A binder at this site has to satisfy two kinds of chemistry at once: a largely nonpolar helical surface, and a neighbouring β-strand whose backbone offers hydrogen bonds. The target is the RNA polymerase alpha subunit C-terminal domain-containing protein of Actinomadura macrotermitis, possibly a single domain of it.

Target sequence: MNAGDEVAHALPLITLAQALQNIPGVEAWLVSPAQSAPHLIVRNTAPRAFNRLHVSVFELLFVWPDGCAPCASAELAARAIFIALNAPHEPGHRDVRAGCAIRCLGLDENTDRPLHQAGLRTIDDLLKVARKGGLRDIRKIGVIRAVHIHGALLRAGFTIPPP

The starting design is a 66-residue minibinder: MKIKTFIEPYGKNPDDEDDRLATLIITMENGEVKGDLEIKTKDEKVIKRIIKFVKELLEKLEEQLQ

Modelled complex:
């Protein structure tokens, strides 16, 4: 990709970054990889928050996981991205709640993947299993991984019985 | 008004600070656009590409403010 094409993709993202800058608790920066189009990384700046989104430009749309908005509407896109950034689907975001995705607990991949493969999507799904003492009934979840899950739930502020 | 912009033209992993090739901080104040560019690579071919990209980007941003 030549510099002119990179600039054409970068300009809408800079406009979006300006709109995002007006939202407290949001940080955005442009990434320009050598072999692909530029994209924007958007992050929650709250302490211990690790939520982030990648925003790309495709055919005059800002595109991010689970959403899009016209490039002509950067203020609208910024608001939609802010809502998505605070949705419960990225590990380590502040204010983890039962409706958040299980990945928000910050479990390692070897523990997180079996939970997903068992069809559990939200922390509420996981809490229902944990409260019945069924964590170890999940395929590939033994004693050690069950303890890690239990600890993550307690650290996030949920009330559960001992494993 | 300041916009933090990170440029990684040849980086493979945008989450790895050691993999970043340059950083750019864009400042837009009083109708002017300024860029503070920090280049972290010594590869001259990469440096020239980064400078060309930054120069064109800042020029276009300035046109948009006019």

Its first strand runs beside target residues W29 to S32, while its helix lays F53, L57, K60 and L61 over a patch formed by target V7, A10, L11 and I14. All structures and effects on binding are computed from a prediction of the interface, and none is measured. Each candidate is built on and compared with the template, the best design up to that point. Mutations always refer to the binder.

## Candidate 1: K60Q

With K60Q, the binder is predicted to hold the target about as tightly. Glutamine rests against target V7 and L11 just as lysine does, which suggests that this helix position contributes through the carbon portion of its side chain and does not need a charge. The template is unchanged.

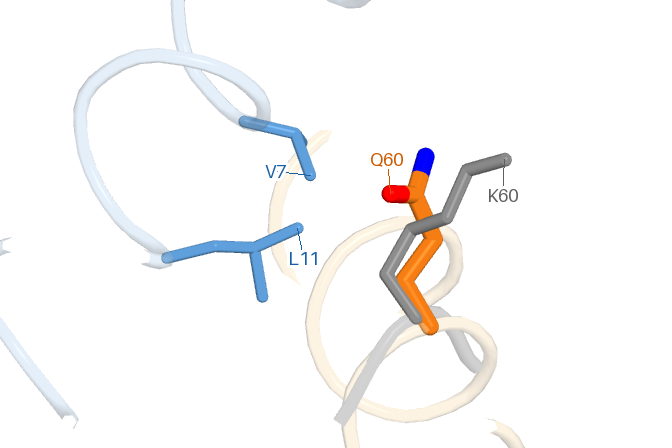
K60Q near target V7 and L11, with the old binder overlaid on the new pose; the old side chain is gray, the new one orange and target residues blue. Dashes in these pictures mark polar contacts in a single prediction; some don't hold up in repeat predictions, and the text doesn't count them.

## Candidate 2: E8N

Given E8N, the model expects essentially unaltered binding. In the binder's first strand, glutamate leans on target V31, whereas the shorter asparagine only grazes V31 to A34. That contact seems to count for little in this pose, and the template keeps E8.

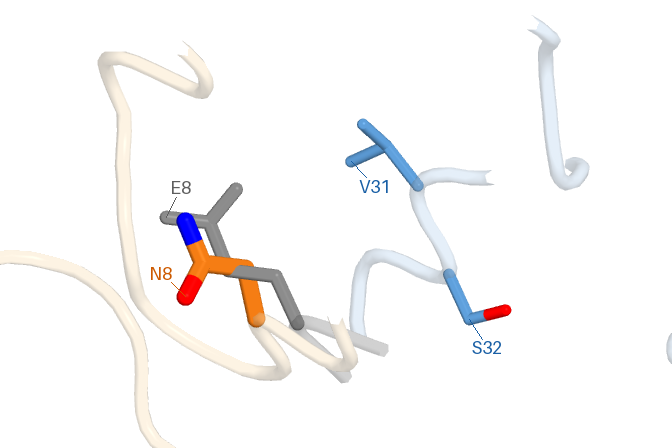
E8N beside target V31 and S32.

## Candidate 3: I3S and F6R

Swapping in I3S and F6R yields a stronger predicted binder. Both lie in the first strand. I3 touches target I14 and Q18, while serine gives up I14 and hydrogen-bonds to Q18. R6 preserves the phenylalanine's packing on target W29 and backbone bond with L30, and adds a salt bridge to E27.

The pose also shifts: binder I7 meets target I14 and L30, and binder E8 hydrogen-bonds to W29, while binder T5 leaves L30 and F53 leaves S32. The new polar pairs plausibly help, but this comparison cannot divide the credit. Both mutations enter the template.

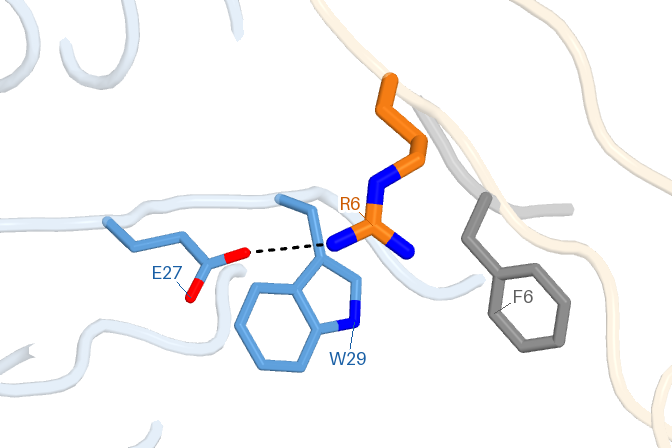
F6R with target E27 and W29, the old binder superposed on the new pose.

## Candidate 4: E8H and F53N

Under E8H and F53N, predicted binding suffers greatly, and the model cannot place the binder reliably. In the template, E8 packs against and hydrogen-bonds to target W29, with its backbone paired to L30 and S32. F53, on the helix, covers target E6, V7 and A10, a surface that a small polar asparagine would probably cover poorly. Either mutation could be responsible, and neither is retained.

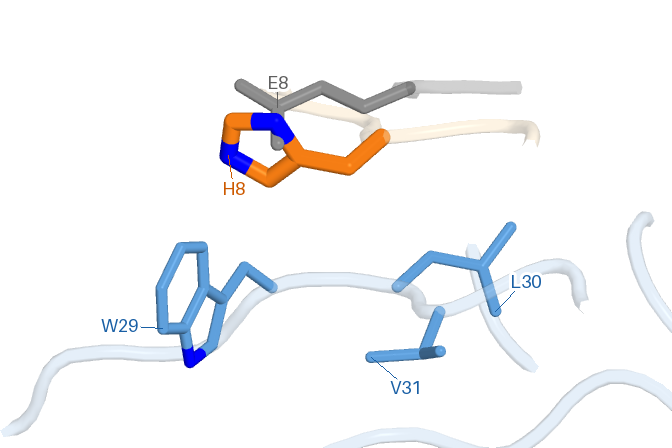
E8H with target W29, L30 and V31.

## Candidate 5: K4I

The predicted outcome of K4I is a gain of affinity. Lysine at this strand position only brushes target Q21, whereas I4 hydrogen-bonds to it through the backbone. Since that bond does not use the side chain, the benefit may be indirect, with the β-branched isoleucine steadying an extended strand. K4I joins the template.

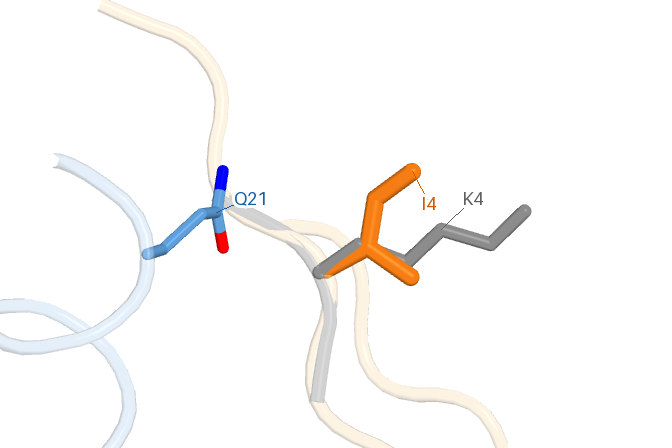
K4I beside target Q21, with the old binder laid over the new pose.

## Candidate 6: R6Y

With R6Y, the modelled binder grips the target far less tightly. The arginine's salt bridge to target E27, packing on W29 and backbone bond with L30 give way to a tyrosine contact with S32. The pose shifts, bringing binder K2 onto target Q21 and I4 onto I14 and L30, but breaking the bonds from binder S3 to Q18 and I4 to Q21. Arginine may help hold the strand in register, and it stays.

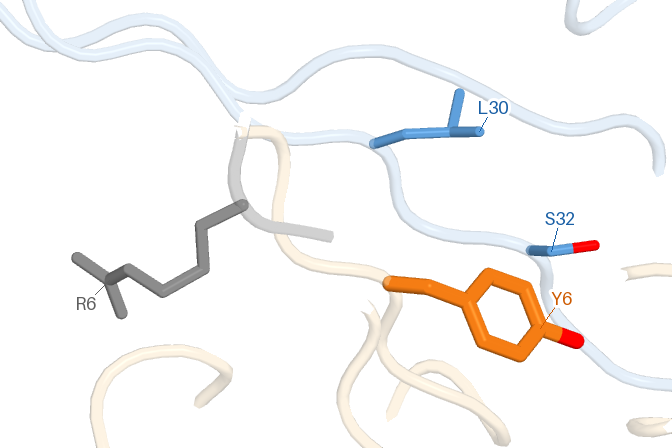
R6Y with target L30 and S32, the old binder superposed on the new pose.

## Candidate 7: R49Y and K60G

Given R49Y and K60G, the model expects sharply diminished binding. On the helix, R49 forms a salt bridge with target E6. Tyrosine substitutes hydrogen bonds to E6 and the A3 backbone, and packs against target N2 and A3. G60 loses target V7 and scarcely reaches L11. The lost charge pair, the uncovered nonpolar surface and glycine's tendency to loosen helices could each contribute. The template takes neither mutation.

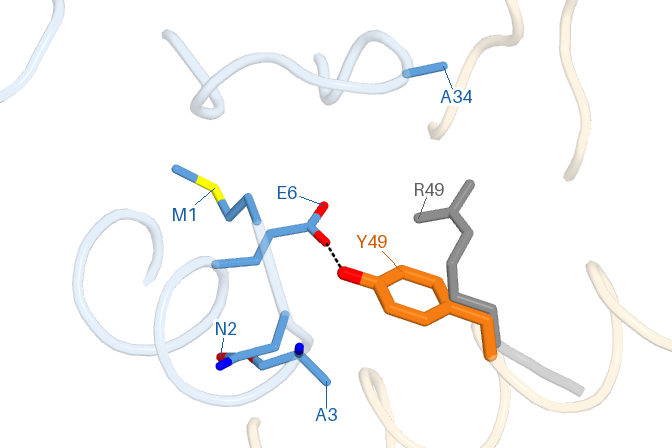
R49Y among target M1, N2, A3, E6 and A34.

## Candidate 8: E8K

Introducing E8K leaves a much weaker predicted binder, with no dependable docked arrangement. E8 lies against target W29 where the binder's backbone pairs with L30 and S32. A long, positively charged side chain apparently fits this spot badly, although without a reliable pose the cause is uncertain. The earlier tolerance of asparagine belongs to a different pose and may no longer apply. E8 is kept.

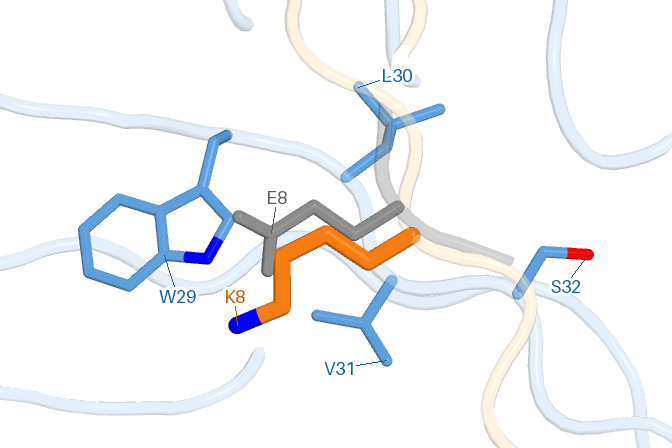
E8K placed on the earlier design's pose, with target W29, L30, V31 and S32.

## Candidate 9: Y10Q

In the case of Y10Q, computed binding suffers badly. Y10, late in the first strand, packs against target V31 and makes backbone bonds with S32 and A34. Glutamine keeps only the bond with S32, and the adjacent binder G11 also loses its backbone bond with A34. The ring probably holds this end of the strand down so that the backbones can pair. The template retains Y10.

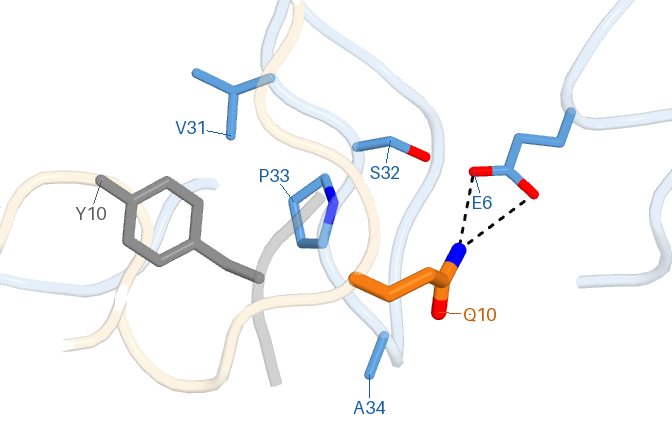
Y10Q near target E6, V31, S32, P33 and A34.

## Candidate 10: S3I

For S3I, the prediction is a loss of affinity. Restoring the original isoleucine preserves contact with target Q18 but removes the hydrogen bond. This isolates one of the mutations in candidate 3 and supports a contribution from serine itself, presumably because a hydroxyl suits the glutamine amide better than a hydrocarbon does. S3 remains.

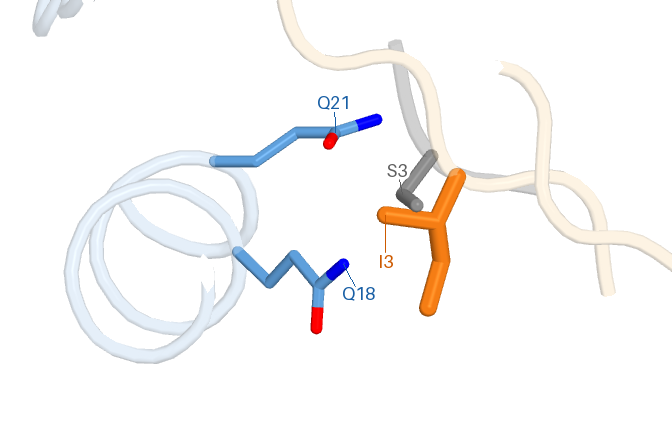
S3I beside target Q18 and Q21.

## Candidate 11: E8K and G11E

With E8K and G11E, the binder is expected to attach far less tightly, and its position cannot be predicted with confidence. The template's E8 sits against target W29, and its G11, in the loop after the strand, makes a backbone bond with A34. E8K alone already has this effect, so the result says little about G11E. Both are dropped.

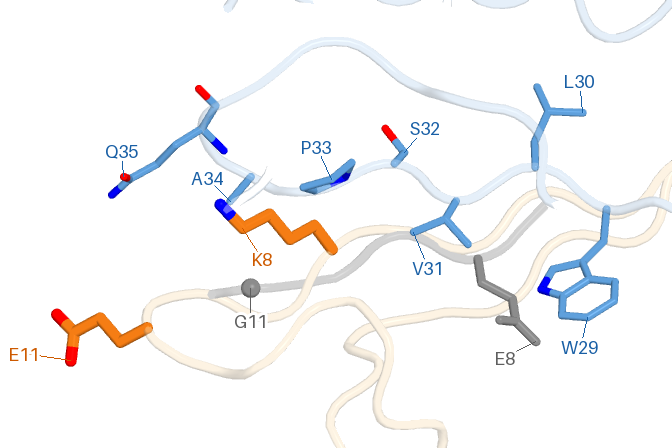
E8K and G11E placed on the earlier design's pose, along target W29 to Q35.

## Candidate 12: E56L

Given E56L, the model expects improved binding. Glutamate on this turn of the helix only skims target A3, G4 and V7, while leucine packs against A3 and V7. These residues offer no partner for a charge, so a nonpolar, helix-favoring side chain probably buries them at lower cost. E56L is carried into the template.

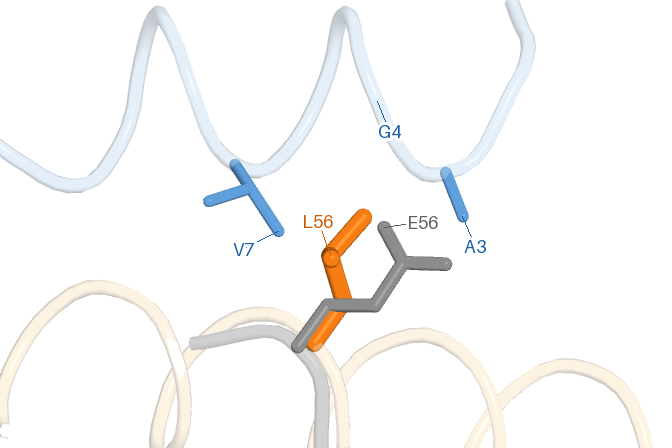
E56L facing target A3, G4 and V7.

## Candidate 13: E8A and L56K

Substituting E8A and L56K gives a far weaker predicted binder. Alanine still touches target W29 and pairs with L30, but lacks the hydrogen bond to W29 and backbone bond with S32 that E8 makes in this template. K56 still reaches target A3 and V7, though it returns a charge to that surface. Elsewhere, binder Y10 loses target V31 and A34, binder L57 loses L11, and binder P14 gains I41. Strand and helix both seem to loosen, but the two effects cannot be separated. The template stands.

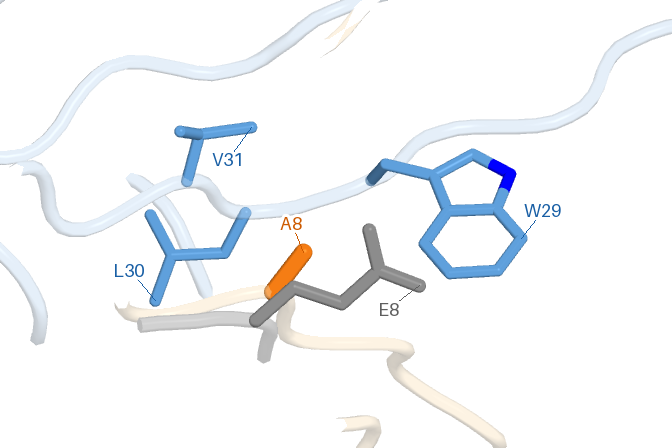
E8A with target W29, L30 and V31.

## Candidate 14: P9I

On introducing P9I, predicted binding improves. The contacts do not explain this: both residues only graze target S32, while binder I7 loses target I14, P14 loses V31, and D15 loses its salt bridge to R52. One possibility is that replacing proline, which lacks a backbone NH and disrupts strands, regularizes the segment between binder E8 and Y10. The template adopts P9I.

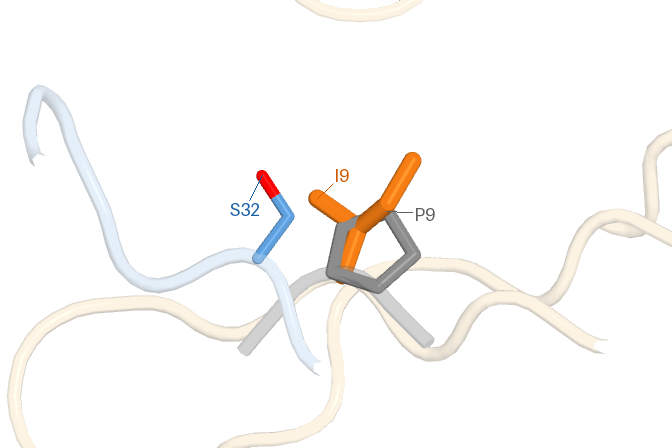
P9I beside target S32.

## Candidate 15: I4N and I7F

Together, I4N and I7F are predicted to lower affinity. N4 retains the backbone bond to target Q21, and F7 extends the isoleucine's contact with target L30 to A10, S32 and P38. Broader contact thus brings no net benefit. Asparagine may support the strand less well, or the ring may crowd the interface, and the pair does not distinguish these explanations. Neither is kept.

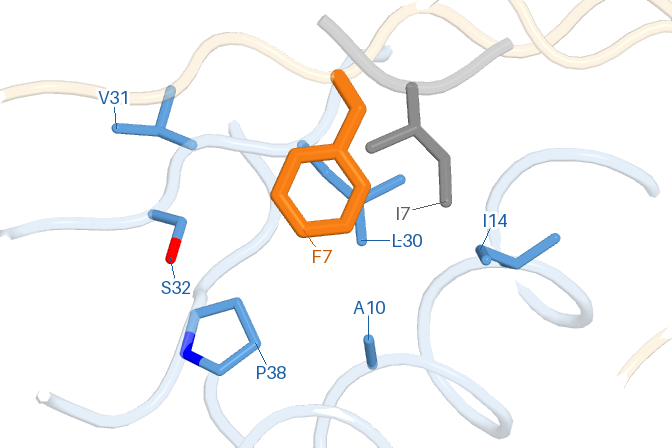
I7F among target A10, I14, L30, V31, S32 and P38.

## Candidate 16: Q64R

With Q64R, the modelled binder holds on about as tightly. Near the end of the helix, glutamine only brushes target L11. Arginine packs against it and hydrogen-bonds to its backbone and to target T15. At this likely exposed edge, such bonds may only repay the cost of displacing water and ordering a flexible side chain. The template keeps Q64.

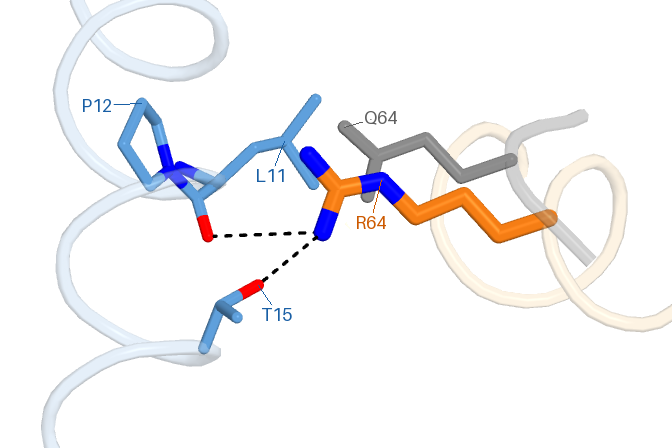
Q64R near target L11, P12 and T15.

## Candidate 17: R6Y

Given R6Y, now on the template containing L56 and I9, the model expects diminished binding. Tyrosine keeps the backbone bond with target L30 but loses the salt bridge to E27 and the packing on W29. The penalty is milder than in candidate 6, perhaps because the strand stays paired. Both results point to arginine's ability to lie along the tryptophan while reaching the carboxylate. R6 is retained.

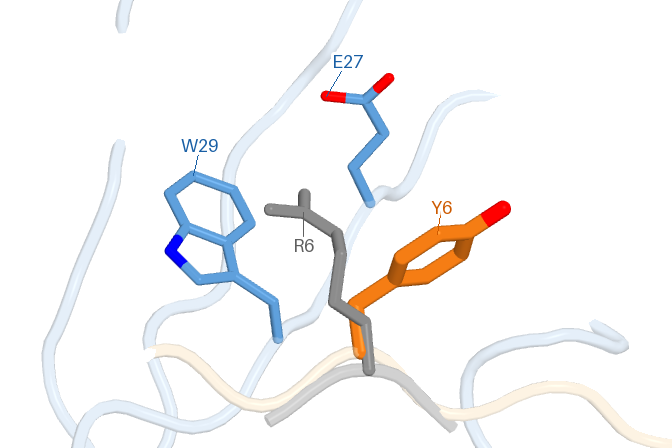
R6Y with target E27 and W29.

## The final design and what the target favors

The best design is candidate 14, which carries I3S, K4I, F6R, P9I and E56L. Its interface is modelled with confidence, and its predicted binding is far better than that of the starting design.

Final sequence: MKSITRIEIYGKNPDDEDDRLATLIITMENGEVKGDLEIKTKDEKVIKRIIKFVKLLLEKLEEQLQ

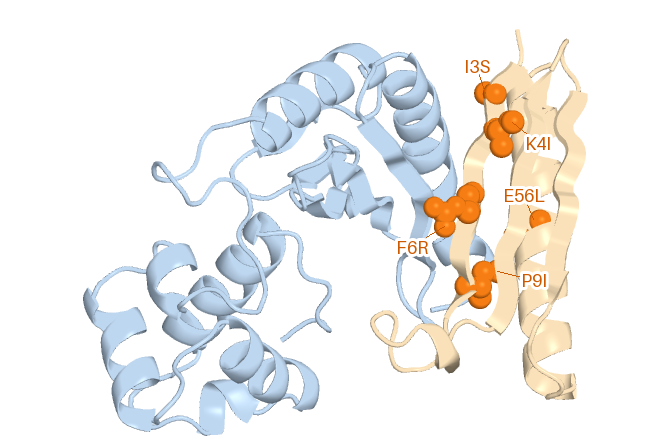
The final complex, with the target pale blue, the binder pale orange and side chains that differ from the start as orange spheres.

The predictions favor a binder strand that pairs with the target backbone at L30, S32 and A34, through binder positions 6, 8, 10 and 11. Along it, they favor a small hydrogen-bonding residue at 3 for target Q18, arginine at 6 for E27 and W29, glutamate at 8 against W29, and tyrosine at 10 over V31. Isoleucine is preferred at 4 and 9, possibly for its effect on strand shape. Binder D15 forms a salt bridge with target R131 in the final model, but its contribution is untested.

On the helix, the favored design covers target A3, V7, L11 and I14 with nonpolar F53, L56, L57 and L61, of which only L56 is supported by a single mutation. Position 60 accepts lysine or glutamine, and added hydrogen bonds at 64 bring no clear predicted gain.

The predictions argue against isoleucine at 3, tyrosine at 6, lysine at 8, proline at 9, glutamine at 10 and glutamate at 56. Stripping the large side chains from 53 or 60 also warrants caution, although the evidence there comes only from paired mutations.